Student: A phenylalanine sits in a loop of this target, beside a stretch of strands bearing several arginines. The protein is UPF0235 protein DRG39_03275, from a Deltaproteobacteria bacterium.

Its sequence is: MALLRVRVIPKASKQQIIREGDRVKIKLVSPPQDGRANKELKQLLSKRLKIPKSNIKIVSGEHFREKNISIHGLSLEEILERLG

The starting binder, a helical minibinder of 92 residues, is: SREVVRLVERYRREVRRRGERIFERAKREGLSLEAVYRLLSDVTFDAAKEIARILKRRGFSSEEAAEIAVEALPELEEVKREIVERVKRELR

The predicted pose of the binder on its target:
């Protein structure tokens, strides 16, 4: 299990992941309303990390751009390698 | 364990100390709610990382240390939430 800090930027023109040390900035296309950006966030991480969405939980910041994400099945080092 | 409980309590107090300074700064400088949330999130995230680092030095596996740090985060975040609510109530 690892804890990943994410800053989300919704309503972007395309998806983009920018690694900033042990944190990431993630641009998402979806608007923030009705949990759509959060749903897209989990889908993107699941695809890039090749892990089930059920292994990805937003543990804080559900309604804020700054989020803490718990990820089961990978170390933080593995996560950052796959995202970088 | 009692050692884990004491460590989490230590960092909960540290988060509160730093959080109160951030609140006073927000009052003085007129920081937005998002700016305050970002600063507090740095504090709680760094505290969780330090808890995991200390546990690893004390012989916990990387997996155990990470699990404990994640499980501790709600207690650290409780302090963050209290300060965020004060900002909403008093500084908006």
């Amino acid at each position: 299990m690892a804890l990943l800090r994410v800053r989300v930027i919704p309503k972007a023109s395309k998806q983009q992941i920018i690694r900033e040390g042990d944190r990431v900035k993630i641009k998402l296309v979806s608007p923030p309303q009705d949990g759509r950006a959060n749903k897209e966030l989990k889908q993107l991480l699941s695809k890039r990390l090749k892990i089930p969405k059920s292994n990805i939980k937003i543990v804080s910041g559900e309604h804020f751009r700054e989020k803490n994400i718990s990820i089961h099945g990978l170390s933080l080092e593995e996560i950052l390698e796959r995202l970088g | 364990s009692r050692e884990v409980v004491r460590l989490v309590e230590r960092y909960r107090r540290e988060v509160r100390r730093r959080g109160e300074r951030i609140f006073e700064r927000a009052k003085r400088e007129g920081l937005s709610l998002e700016a305050v949330y970002r600063l507090l999130s740095d504090v709680t995230f760094d505290a969780a990382k330090e808890i995991a680092r200390i546990l690893k030095r004390r012989g916990f596996s990387s997996e155990e240390a990470a699990e404990i740090a994640v499980e501790a985060l709600p207690e650290l975040e409780e302090v963050k939430r209290e300060i965020v609510e004060r900002v909403k109530r008093e500084l908006r």

Tutor: Every structure and binding effect here is computed by a prediction model, not measured. Each round's swaps are made in the binder and compared with the running best.

Student: The binder's D42, on helix 2, forms salt bridges with the target's R5 and R23. Give me a call on D42E: keep, cut, or indifferent?

Tutor: Cut; predicted binding worsens. The complex no longer has a reliable modelled pose. The charge is unchanged, so the extra methylene may misplace the carboxylate.

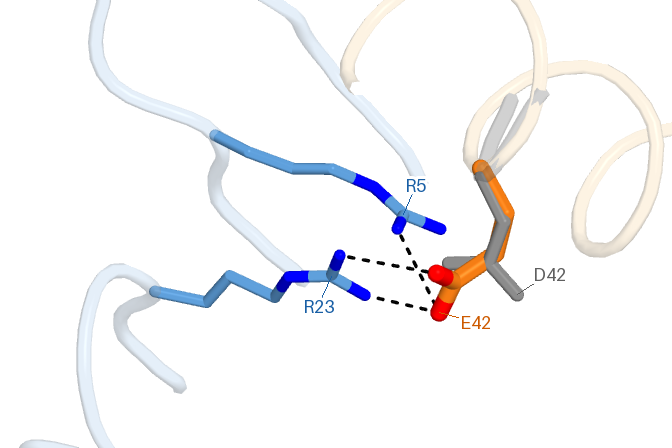
D42E beside the target's R5 and R23, with the old side chain gray, the new one orange and target residues blue. In every panel, a dashed line is a polar contact in that particular model; the description keeps to bonds found in a majority of the models.

Student: P74, on helix 3, has no lasting target contact. Should I prioritize P74I when choosing which binders to make?

Tutor: No particular reason; predicted binding is about unchanged. Isoleucine finds no steady partner either, and the binder's E63 loses its hydrogen bond to the target's M1 backbone.

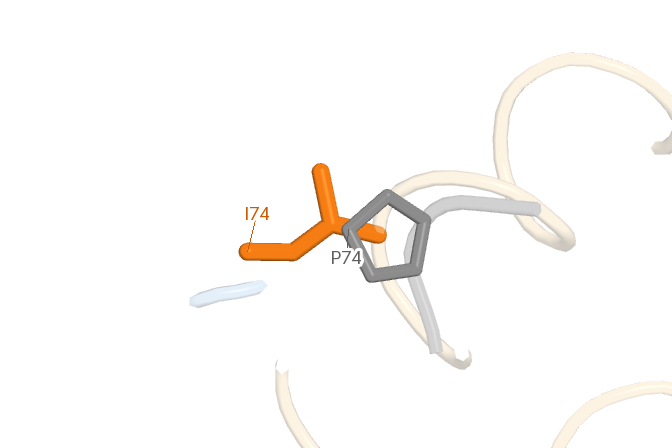
P74I, with no target residue close enough to draw.

Student: I need a binder at least as good as the running best. Does P74K, replacing that same idle proline, clear the bar?

Tutor: Yes, and it is predicted to surpass it, so K74 carries forward. Lysine packs against the target's V59. Since isoleucine brought no gain, reach probably matters more than simply removing proline.

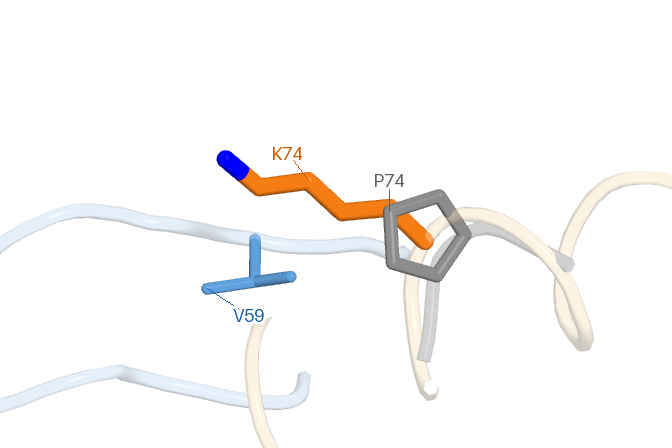
P74K with the target's V59.

Student: D42W replaces the aspartate paired with the target's R5 and R23. Keep, cut, or indifferent?

Tutor: Cut; predicted binding worsens sharply, and no dependable pose emerges. A bulky, neutral ring probably suits those arginines poorly.

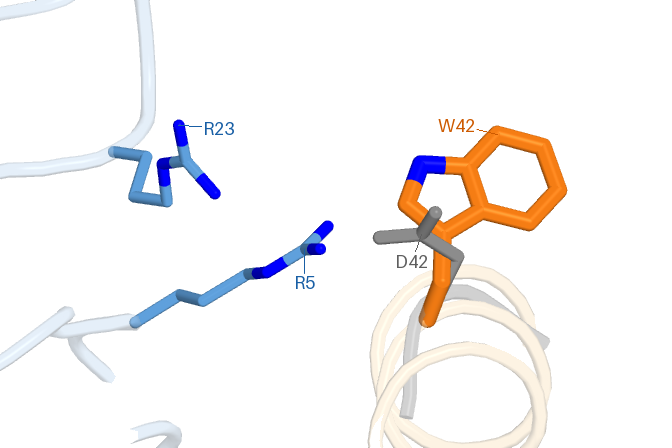
D42W with the target's R5 and R23.

Student: The binder's E67 rests against the target's M1. Should I prioritize E67Q?

Tutor: No particular reason; expected binding barely moves. Glutamine rests there too, suggesting that the contact needs no charge.

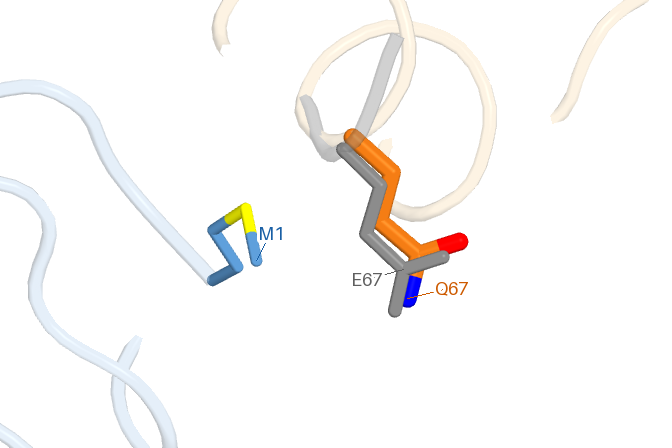
E67Q with the target's M1.

Student: G19, on helix 1, has no steady target contact. Does G19A at least equal the running best?

Tutor: Yes, it beats it in the prediction, and A19 stays. Contacts don't explain this, as alanine also stays clear of the target. It favors helices more than glycine does, so it may steady the fold.

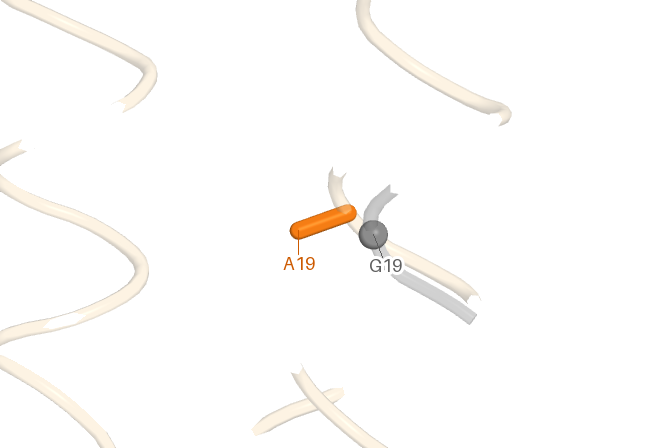
G19A, with no target residue near enough to show.

Student: The binder's E63 packs against the target's M1 and hydrogen bonds to its backbone. What's your call on E63D?

Tutor: Cut; computed binding worsens. Aspartate only grazes M1, and is probably too short to keep the hydrogen bond.

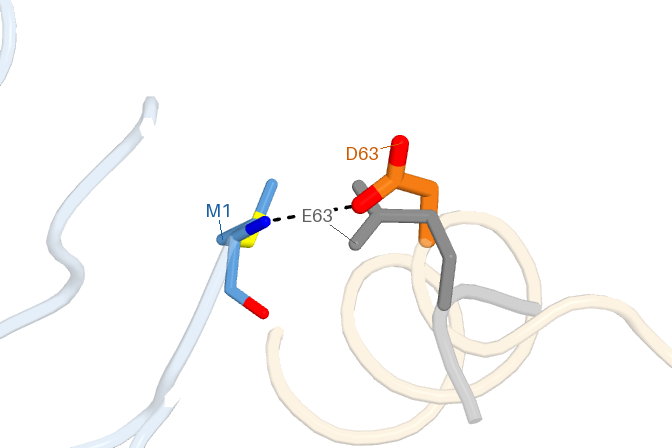
E63D with the target's M1.

Student: The binder's L33 leans on the target's F64, while its A66 just brushes the target's M1. Should I prioritize L33A together with A66M?

Tutor: Yes; predicted binding rises, and both carry forward. A33 leaves F64, but the binder's V84 now packs there. Its M66 settles against M1, and its E77 hydrogen bonds to the target's G61 backbone. Meanwhile the binder loses S41's backbone hydrogen bond to the target's R5, K49's salt bridge to the target's D22, and E63's packing against M1. The binder may have reseated itself, and neither swap can be credited alone.

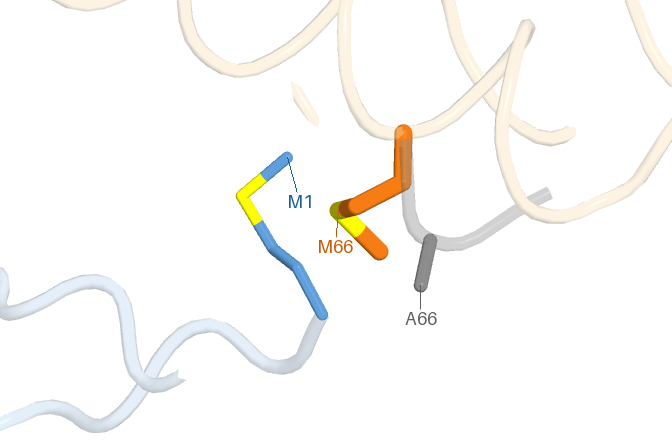
A66M with the target's M1.

Student: The binder's R38 packs and forms a salt bridge with the target's E66, but lies near the target's like-charged R7. Does R38A clear the bar?

Tutor: Yes, it roughly matches the running best in the prediction, though R38 stays. Alanine still touches E66, while the binder's E77 loses its bond to G61. Losing attraction and repulsion together may even out.

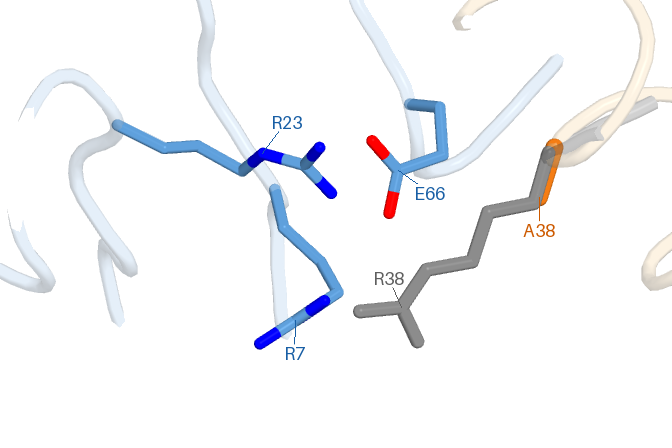
R38A with the target's R7, R23 and E66.

Student: The binder's Y37 lies against the target's G61, F64 and E66, and hydrogen bonds to the G61 backbone. Keep or cut Y37Q, or is it indifferent?

Tutor: Cut; modelled binding worsens greatly. Glutamine touches F64 and E66 but loses G61. The binder's E34 and E77 also lose their hydrogen bonds to the target's backbone at R65 and G61, respectively. The tyrosine probably seats this whole loop.

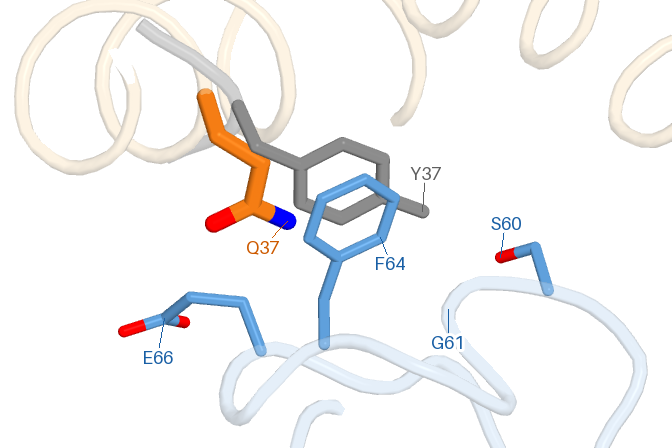
Y37Q with the target's S60, G61, F64 and E66.

Student: Y37E replaces that same loop-contacting tyrosine. Should I prioritize it?

Tutor: No; predicted binding falls steeply. Glutamate packs against the target's F64 and E66 and hydrogen bonds to the R65 and E66 backbone. The binder's E34 trades its R65 contacts for a salt bridge there, and its S41 engages R5 and E66. Yet both hydrogen bonds to G61 vanish again. New polar contacts apparently cannot replace the ring and its reach.

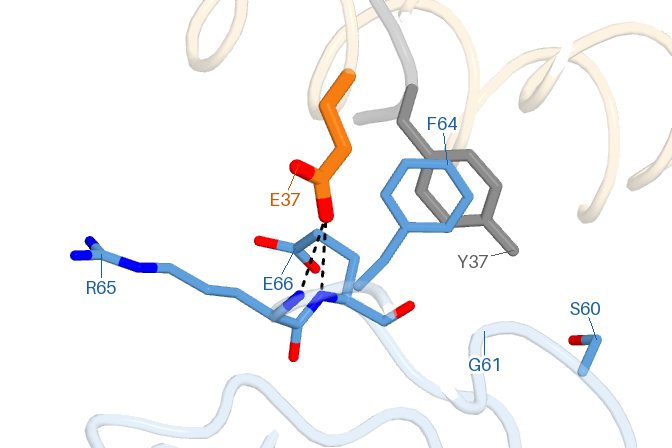
Y37E with the target's S60, G61, F64, R65 and E66.

Student: R38I changes the arginine paired with the target's E66. Is that at least as good as the running best?

Tutor: No, it is predicted to fall short. Isoleucine hardly reaches E66, the binder's E34 lets go of R65, and its E77 loses the G61 bond. Alanine was tolerated, so the branched shape is a likelier cause than the missing charge.

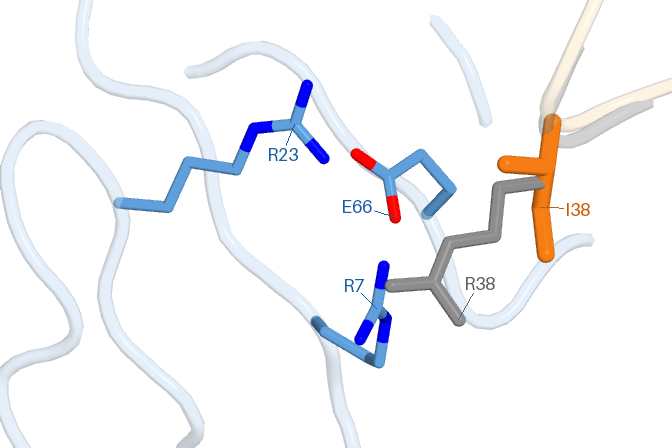
R38I with the target's R7, R23 and E66.

Student: The binder's M66 packs against the target's M1. Your call on M66Y?

Tutor: Cut; expected binding worsens. Tyrosine still meets M1, but the binder's E34, E77 and V84 each lose contact with the target's loop. The rigid ring may tilt the binder where flexible methionine fits.

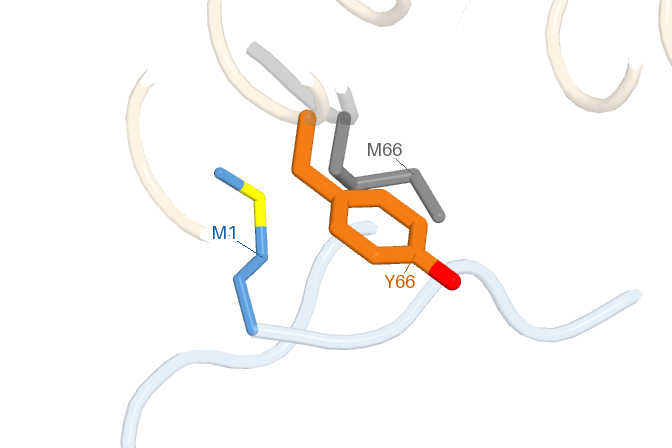
M66Y with the target's M1.

Student: The binder's K80 only skims the target's S60 and N68. Does K80L deserve priority?

Tutor: No; predicted binding falls. Leucine makes no lasting contact, but so little is lost that the contacts don't explain the drop.

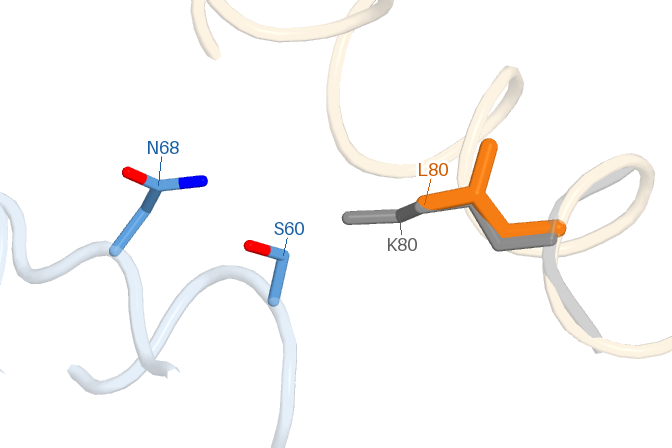
K80L with the target's S60 and N68.

Student: The binder's S41 lightly touches the target's R5 and E66. Does S41H meet the bar?

Tutor: No, it falls short in the prediction. Histidine packs against the target's R5, E66 and K67, but the binder's E34 loses R65 and its Y37 stops packing against G61. The added bulk probably pushes helix 2 away from the loop.

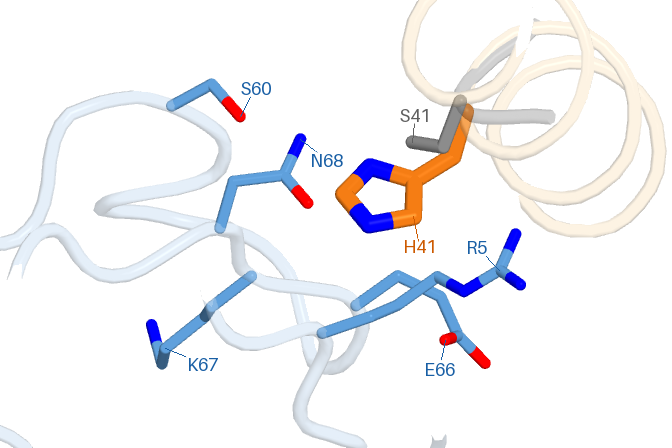
S41H with the target's R5, S60, E66, K67 and N68.

Student: D42F changes the partner of the target's R5 and R23. Keep, cut, or indifferent?

Tutor: Cut; computed binding worsens by a wide margin. Phenylalanine lies against R5 without the salt bridges, while the binder's E34 loses R65 and its Y37 loses the G61 hydrogen bond. With glutamate and tryptophan also faring worse, both charge and short length seem to matter.

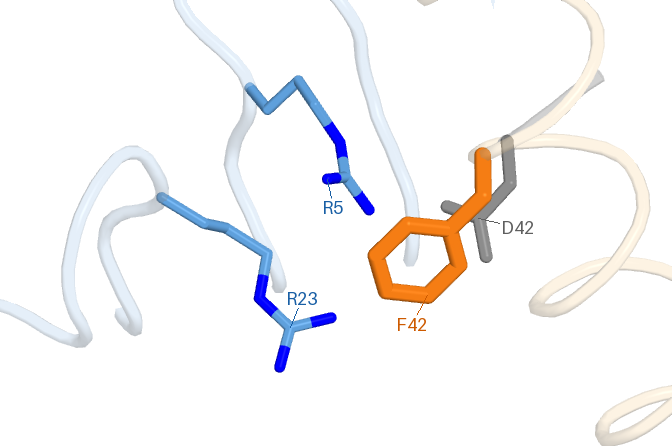
D42F with the target's R5 and R23.

Student: Should I prioritize K80P, at the lysine skimming the target's S60 and N68?

Tutor: No particular reason; predicted binding is about the same, and K80 stays. Proline has no steady contact, and the binder's E77 loses its G61 bond. Lysine's light touch seems dispensable, which leaves leucine's result unexplained.

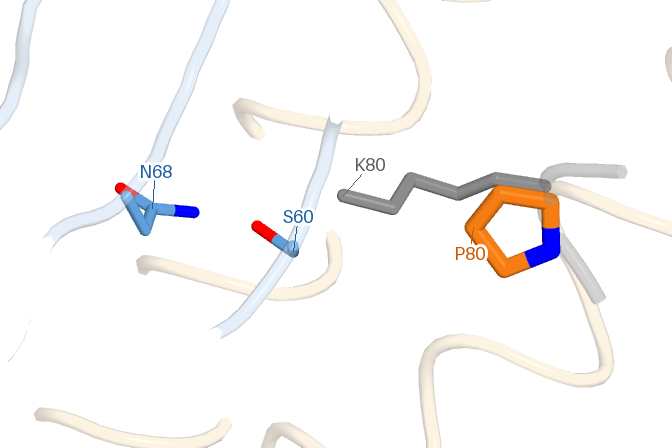
K80P with the target's S60 and N68.

Student: The binder's E34 packs against the target's R65 and hydrogen bonds to its backbone. Does E34F hold up against the running best?

Tutor: No, it is predicted to fall far short. Phenylalanine finds no stable partner. The binder's Y37 abandons G61 and bonds to the target's E66 backbone instead, and its E77 also loses G61. Glutamate likely helps hold the binder in register with the loop.

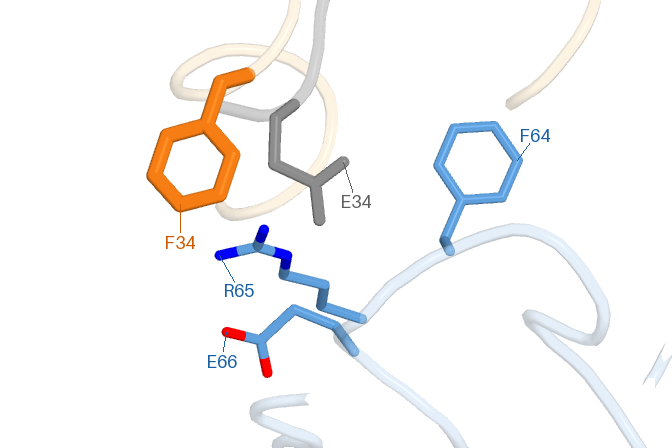
E34F with the target's F64, R65 and E66.

Student: Which design comes out best overall?

Tutor: The one carrying G19A, L33A, A66M and P74K. Its predicted binding is far better than the start's, and its interface is modelled with confidence.

Its sequence is: SREVVRLVERYRREVRRRAERIFERAKREGLSAEAVYRLLSDVTFDAAKEIARILKRRGFSSEEAMEIAVEALKELEEVKREIVERVKRELR

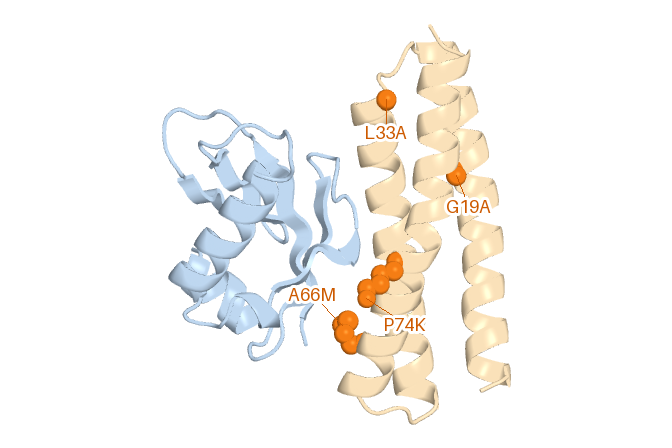
The final complex, with the target pale blue, the binder pale orange and side chains that differ from the start as orange spheres.

Student: So what does this target want from a binder?

Tutor: On helix 2, the predictions favor a short acid at 42 for the target's R5 and R23, tyrosine at 37 across G61, F64 and E66, and glutamate at 34 for the R65 backbone. They also favor a small residue at 41, and arginine or alanine at 38. The binder's F45 covers the target's L3 and R5, though no swap tests it.

On helix 3, they favor glutamate's length at 63 and glutamate or glutamine at 67, both meeting the target's M1, with lysine at 74 reaching V59. Methionine at 66 also meets M1, and is favored together with alanine at 33. The binder's untested V70, L73, E77 and V84 complete the contact with the target's strands and loop. Away from the interface, alanine is preferred to glycine at 19.

The predictions disfavor rings at 34, 41, 42 and 66, isoleucine at 38, leucine at 80, lengthening D42, shortening E63, and trading Y37 for a flexible polar side chain.